Q: The target is an FMN dependent NADH:quinone oxidoreductase from Sphingomonadales.

Target sequence: MSERLLHVIGSPRGERSRSVKVAERLIEGLVAASPGASVETLNVCSAQLPALTGPVIEGRYALIEGREVADEVRAAWAQIGEAVAHFLSFDTIVFSVPMWNFGIPWQLKQYIDTITQPGMAFRVSETGVEGLGAGKRAILVASGALDIRAGTPGGELDHQVRFMQAWLGFIGITDVHVVHLRPTYGPPEAVEAAMAEAYASAEALVSDLSRASRV

Starting nanobody, numbered sequentially along the chain: QVQLVESGGGSVQAGGSLRLSCAASGSTRFIFRYGWFRQAPGKEREGVAALRAVLGIKYYADSVKGRFTVSLDNAKNTVYLQMNSLKPEDTALYYCAADTPRFGGGNAFEGFDYWGQGTQVTVSA

Folding the sequences together gives this model.
């Protein structure tokens, strides 16, 4: 049984990003603990995602009903479907998420909006909404320039991890883990300590997850 | 309808570099993946590199990892294969391929619908 991992990079800085470096250390550990595991990397800032324009959105109903739509609209929905199927093909998703204006970068939000589609990432029925990501694991490597924590002044401003957890839960992914990297701005010793703590947390998480798999 | 035209092939000495180009025309809005394949005399055609057009994810055969790079210029509908550190074993007819949307998965080198005519790459010892 070969685990398939997806590394979703939500940073335009790519491999130079501190959250990406921490995520890579974590993924290296997960792969070492799982023979035959594979890793794909998606940088959402480099993707050419279709714009969710008014015509594209309105065209969803036309397509469901078998009516004709413009080629551009049909191509956009085929591209959306391919992106959703790709995401759902992985067992573990590791997100590198910097905090932008207390939330997530807009490019990551665009990817999330693209793949979070009814009948694809979740299902609506008489009993409610069912996420189609059940059985998957998500790991968030969440970085921030400021050290914002629950229970501290400013802790209520965290719309980064809170949003990601809410979204993942909505699509049925409840096995969610967080590695914090904060602060990434300020005195050099504070930033170095944050990196060291994040690496230690990532290593501890790998150990915990590997031990659970052996049960 | 998609048409693919390769260019950039030629002869080089071992250790040299070449860049192949593949210009796509026609219904290019519907291309999901581009692929580069090669066929050496007496051998079966094999996948070399592939790229998802929307997501930008790249795939490589083990034999070319670290030496070859695939890229896409969306504005020109042109995919490239940069081949560095070429070896005599890389001598082959190189084909560009493209795939259109379909439901269901497949490996990175299966299910391509459209093919170019090929461009020859010859690497001398």
């Amino acid at each position: 049984m070969s685990e398939r991992l997806l590394h979703v990079i939500g940073s335009p800085r790519g491999e130079r990003s501190r959250s990406v470096k921490v995520a890579e250390r974590l993924i290296e550990g997960l792969v070492a603990a799982s023979p035959g595991a594979s890793v794909e990397t998606l940088n959402v800032c480099s993707a050419q995602l279709p714009a969710l324009t008014g015509p594209v959105i309105e065209g969803r109903y036309a397509l469901i009903e078998g009516r004709e739509v413009a080629d551009e609209v049909r191509a956009a929905w085929a591209q959306i479907g391919e992106a959703v199927a790709h995401f759902l093909s992985f067992d573990t998703i590791v997100f590198s998420v910097p905090m932008w204006n207390f939330g997530i970068p807009w490019q990551l939000k665009q990817y999330i909006d693209t793949i979070t589609q009814p009948g694809m990432a979740f299902r609506v029925s008489e009993t409610g909404v069912e996420g189609l990501g059940a059985g998957k694991r998500a790991i968030l490597v969440a970085s921030g320039a400021l050290d914002i924590r629950a229970g501290t002044p400013g802790g209520e401003l965290d719309h980064q991890v809170r949003f990601m957890q809410a979204w993942l839960g909505f699509i049925g992914i409840t096995d969610v883990h967080v590695v914090h990297l904060r602060p990434t701005y300020g005195p050099p010793e504070a930033v170095e300590a944050a990196m060291a703590e994040a690496y230690a947390s990532a290593e501890a998480l790998v150990s915990d997850l590997s031990r659970a798999s052996r049960v | 309808q998609v048409q693919l035209v390769e260019s950039g092939g030629g002869s080089v000495q071992a250790g040299g570099s070449l860049r192949l180009s593949c210009a796509a025309s026609g219904s290019t809005r519907f291309i999901f993946r581009y692929g580069w394949f090669r066929q050496a005399p007496g051998k079966e055609r094999e996948g070399v590199a592939a790229l998802r057009a929307v997501l930008g994810i790249k795939y490589y055969a083990d034999s070319v990892k670290g030496r070859f790079t695939v890229s896409l210029d969306n504005a020109k509908n042109t995919v490239y294969l940069q081949m560095n550190s070429l070896k005599p074993e890389d001598t082959a007819l190189y084909y560009c391929a493209a795939d259109t949307p379909r439901f269901g998965g497949g490996n990175a080198f299966e299910g391509f619908d459209y093919w170019g005519q090929g461009t020859q790459v010859t690497v001398s010892a």

All structures and binding effects here come from computation, not measurement.

Q: The first round is A53G + I57F, in the nanobody's CDR2. A53 only grazes the target's Q48, while I57 rests against its L42 and H86. What happens?

A: Predicted affinity falls sharply, and no reliable binding pose emerges. Phenylalanine may be too bulky for that spot, or glycine may loosen the loop. The starting design remains the template, the running best that receives the next mutations.

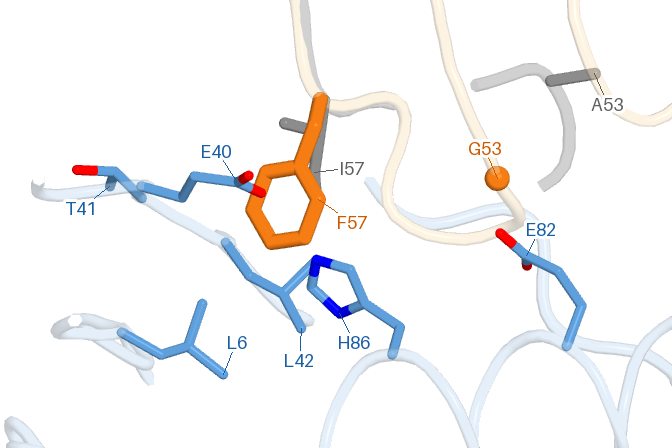
A53G + I57F overlaid on the template's pose near target E40, L42 and H86, with old side chains gray, new ones orange and target residues blue. Throughout, dashed lines are the polar contacts of just the one model drawn; some don't hold up in repeat predictions, and the text doesn't count them.

Q: What about F32L in CDR1, where the phenylalanine lies against the target's A78 and E82?

A: It outperforms the template in silico by a wide margin and replaces it. L32 sits against target Q79 and E82, while binder R29 gains contact with D71 and loses its backbone hydrogen bond to Q79. A smaller, nonpolar side chain probably fits this helical surface better than the rigid ring.

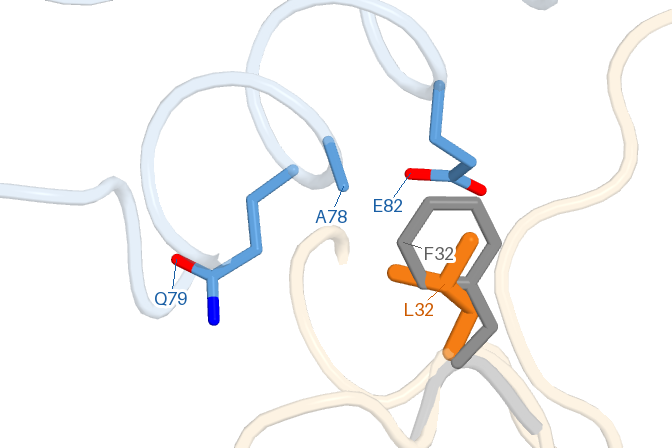
F32L beside target A78, Q79 and E82.

Q: Next is A53L + I57F + P101A. A53 skims the target's Q48, I57 meets L42 and H86, and P101 in CDR3 touches A78. How does it fare?

A: It underperforms badly in silico, with no dependable pose, so the template stays. I57F appears in both this round and the first, which casts suspicion on the ring, though neither round isolates it.

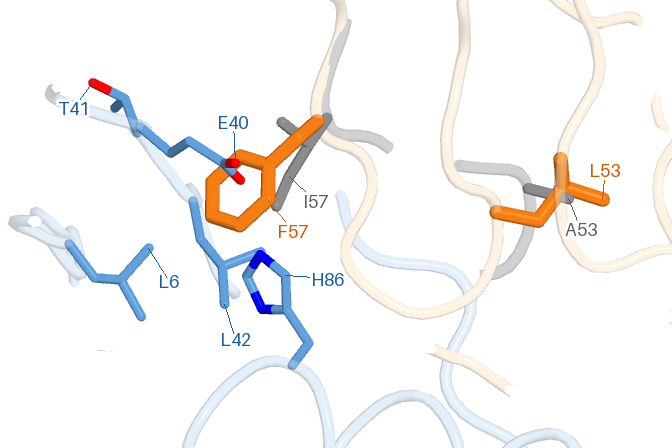
A53L and I57F overlaid on the template's pose near target E40, L42 and H86.

Q: F30 in CDR1 spans the target's D71, R74 and A75. What does F30L do?

A: Predicted affinity falls, and F30 is kept. Leucine reaches only A75, and neighboring binder R29 loses its contacts with D71 and A75. The broad ring seems to cover a stretch of helix that leucine cannot, and may also steady its neighbor.

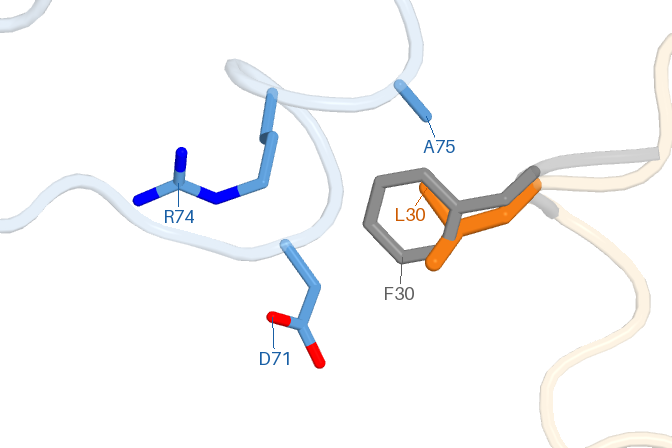
F30L beside target D71, R74 and A75.

Q: And L32P, replacing the leucine that sits against target Q79 and E82?

A: The fall in predicted affinity is steep, and the complex cannot be modelled with confidence. Proline has less reach, restricts the backbone and lacks an amide hydrogen, so it may distort CDR1. Leucine stays.

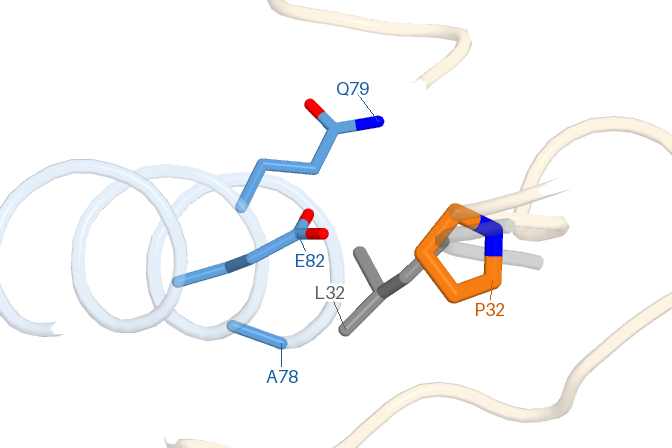
L32P near target A78, Q79 and E82.

Q: Now R29S + L55V + I57V. In CDR1, R29 lies along the target's D71, E72 and A75. In CDR2, L55 touches L42, A83 and H86, and I57 touches L42 and H86. What is the result?

A: The variant underperforms in silico and is set aside. S29 gives up those contacts and makes a backbone hydrogen bond to Q79. V55 keeps leucine's partners, V57 trades H86 for E40, and the binder's framework residue N74 now leans on Q48. All three side chains shrink, so thinner packing is a plausible cause.

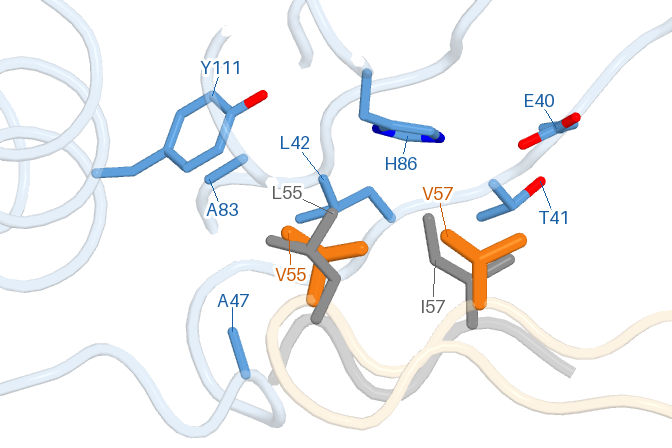
L55V and I57V near target E40, L42, A83 and H86.

Q: What about R52K + L55Y + F103Y? R52 in CDR2 forms a salt bridge with target E82 and leans on H86. L55 meets L42, A83 and H86, and F103 in CDR3 covers A78, G81 and E82.

A: Predicted affinity falls a long way, with no trustworthy pose, and the template is unchanged. Lysine keeps the charge but lacks arginine's flat, multi-donor end, and tyrosine may crowd leucine's niche. The three effects cannot be separated.

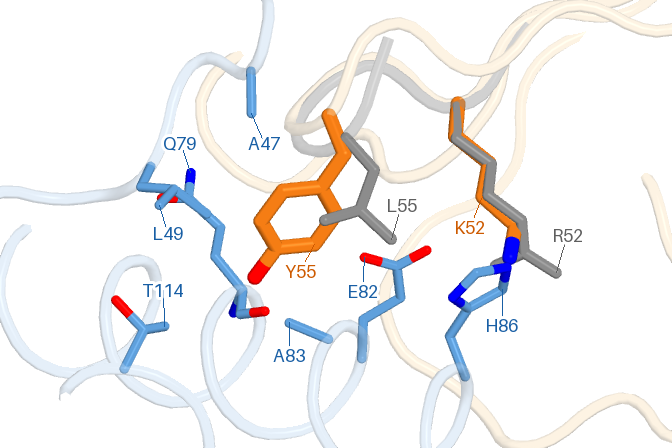
R52K and L55Y overlaid on the template's pose near target E82, A83 and H86.

Q: How does R29F + L55I do? R29 contacts the target's D71, E72 and A75, and L55 contacts L42, A83 and H86.

A: In silico it underperforms heavily and yields no convincing pose, so neither mutation is kept. A rigid ring may fit poorly at 29, or isoleucine's branch close to the backbone may be awkward at 55.

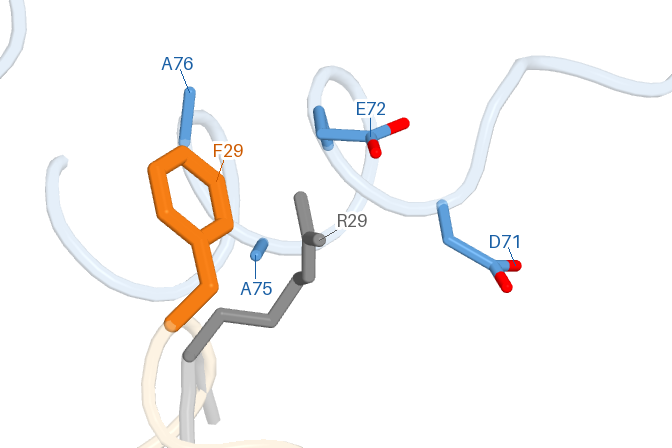
R29F near target D71, E72 and A75.

Q: Then comes R29I + G56N + R102P. R29 runs along target D71, E72 and A75, while G56 in CDR2 and R102 in CDR3 have no lasting target contact. What changes?

A: Predicted affinity rises, and this becomes the template. I29 keeps the same three partners without a positive charge. N56 hydrogen-bonds to target S46, including its backbone, while P102 makes no consistent contact. The asparagine's new bonds are an appealing explanation, and proline may stiffen CDR3, but the credit belongs to the set.

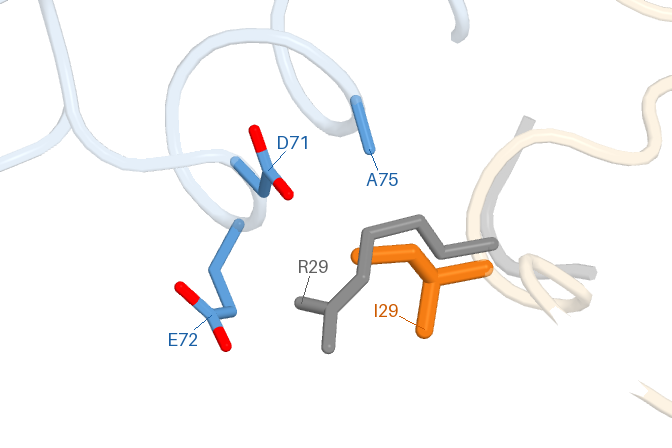
R29I beside target D71, E72 and A75.

Q: Consider L32R + R52S + Y59W. L32 touches target Q79, R52 pairs with E82 and leans on H86, and Y59 in CDR2 both touches and hydrogen-bonds to E40. What follows?

A: A large fall in predicted affinity, without a credible pose, leaves the template in place. Serine cannot make the salt bridge, tryptophan lacks tyrosine's hydroxyl, and arginine puts a long charged chain where leucine fitted. Any of these could be responsible.

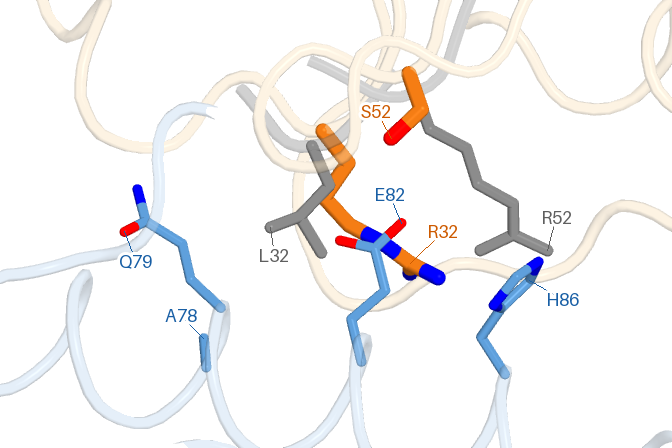
L32R and R52S near target A78, Q79, E82 and H86.

Q: What of P101K + F103Y in CDR3, where P101 rests on target A78 and F103 on G81 and E82?

A: The pair outperforms the template in silico and is carried forward. K101 only brushes E82, but Y103 makes a backbone hydrogen bond to it, and binder G104 gains one to S89. Replacing proline may let the loop settle differently along the helix. F103Y also appeared in a variant that lost its pose, so it is evidently tolerable in at least this setting.

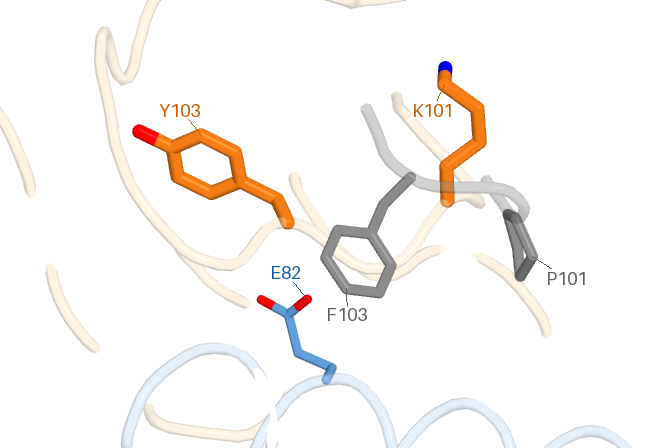
P101K + F103Y near target E82, with the earlier binder overlaid.

Q: Next, F30D + L55K. F30 covers the target's D71, R74 and A75, and L55 nestles against L42, A83 and H86. How does that go?

A: Predicted affinity falls drastically, no pose is reliable, and both mutations are dropped. Aspartate removes the ring and brings a negative charge near target D71, while lysine puts a positive one into a largely nonpolar niche. Either could be costly.

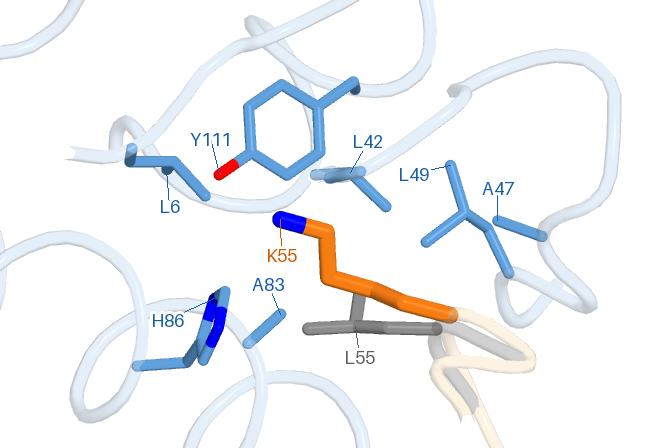
L55K overlaid on the template's pose near target L42, A83 and H86.

Q: And F30W + L32G? F30 lies over target D71, R74 and A75, and L32 against Q79 and E82.

A: This underperforms severely in silico, with the placement left uncertain, so the template stands. Tryptophan may be too large at 30, while glycine removes the packing at 32 and makes the loop more flexible.

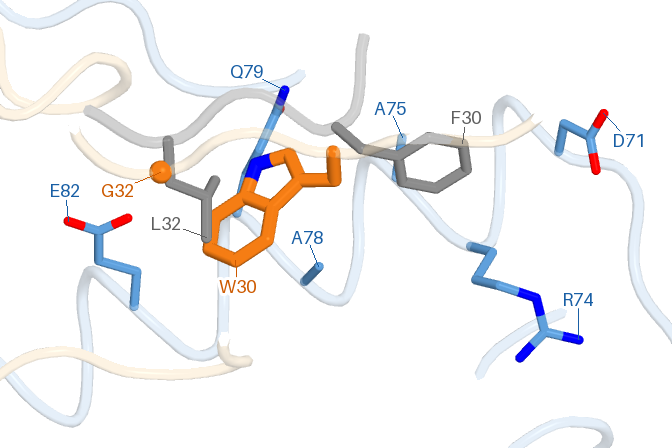
F30W + L32G near target D71, R74, A75, Q79 and E82.

Q: What does I29R + P102I do? I29 touches the target's D71, E72 and A75, and P102 now just grazes A78 and E82.

A: Predicted affinity is essentially unchanged, and the template is retained. R29 has the same partners as isoleucine. I102 packs against G81 and E82, but binder G104 loses its hydrogen bond to S89, so gain and loss may cancel. Position 29 appears to accept either side chain despite its acidic surroundings.

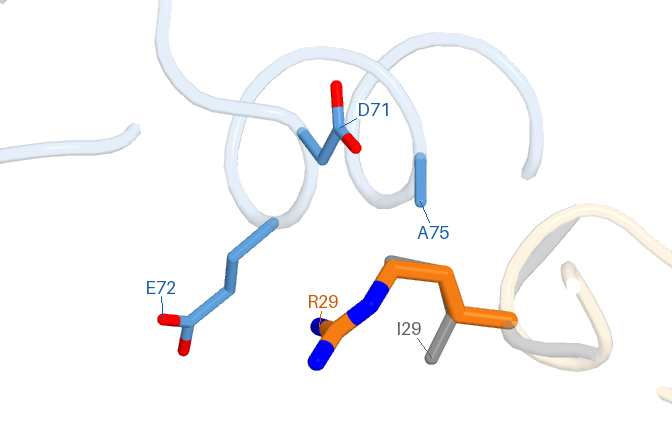
I29R beside target D71, E72 and A75.

Q: Now A53I + D99A. A53 hardly reaches target Q48, and D99 in CDR3 has no persistent target contact. What is the outcome?

A: Predicted affinity rises, giving a new template. I53 still only skims Q48 and A99 stays out of steady contact, so their own contacts do not explain it. Binder R33 does begin to pack against target E82. Perhaps losing the aspartate frees that arginine, or isoleucine supports CDR2 from within.

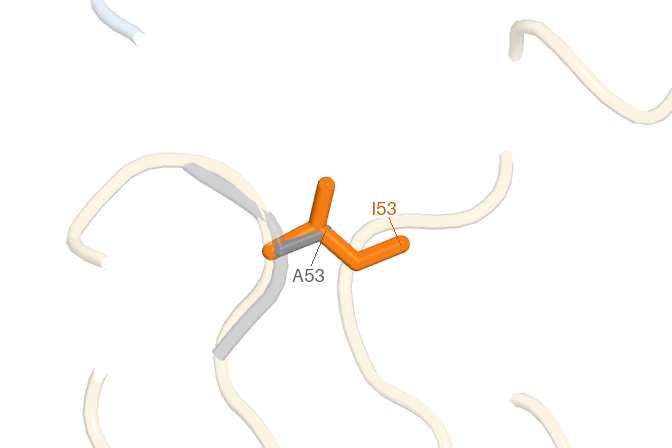
A53I, with no target residue close enough to be drawn.

Q: What about Y103E, where the tyrosine makes a backbone hydrogen bond to target E82?

A: It performs about level with the template in silico, and tyrosine stays. E103 keeps the same bond. Since that bond uses the backbone, the side chain probably matters little here.

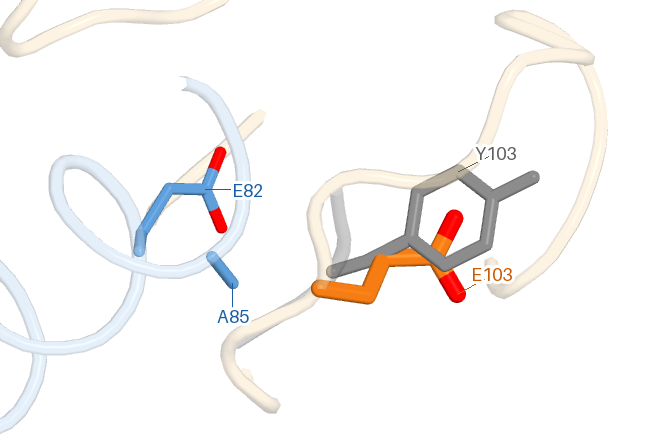
Y103E near target E82 and A85.

Q: Which design is best overall?

A: The template formed by adding A53I + D99A. It carries R29I + F32L + A53I + G56N + D99A + P101K + R102P + F103Y and far outperforms the starting design in silico, with a confidently modelled interface.

Final sequence: QVQLVESGGGSVQAGGSLRLSCAASGSTIFILRYGWFRQAPGKEREGVAALRIVLNIKYYADSVKGRFTVSLDNAKNTVYLQMNSLKPEDTALYYCAAATKPYGGGNAFEGFDYWGQGTQVTVSA

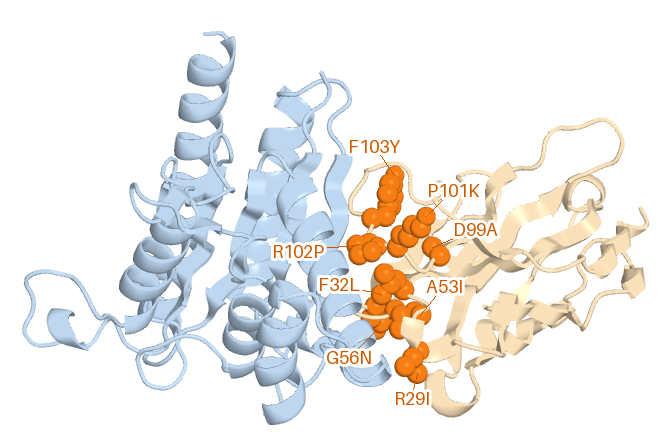
The whole final complex, with the target pale blue, the binder pale orange and side chains that differ from the start as orange spheres.

Q: What does this target want from a binder?

A: Along the target's helical surface, the predictions favor phenylalanine at binder position 30, covering D71, R74 and A75, and leucine at 32, against A78, Q79 and E82. Single mutations support both choices. Position 29 appears to take isoleucine or arginine.

In CDR2, they favor keeping R52 for the salt bridge to target E82, aliphatic L55 and I57 against L42 and H86, and Y59 hydrogen-bonded to E40. V54 pairs its backbone with that of target Q48, and N56 adds a polar link to S46. Evidence for the CDR2 side chains is less direct, since none was changed alone. In CDR3, the favored designs make backbone hydrogen bonds from 103 and 104 to target E82 and S89, with latitude in the side chain at 103.

The predictions disfavor leucine at 30 and proline at 32, and prefer leucine to the ring at 32. More tentatively, they argue against aromatic rings at 55 or 57, charge at 30 or 55, and replacing R52.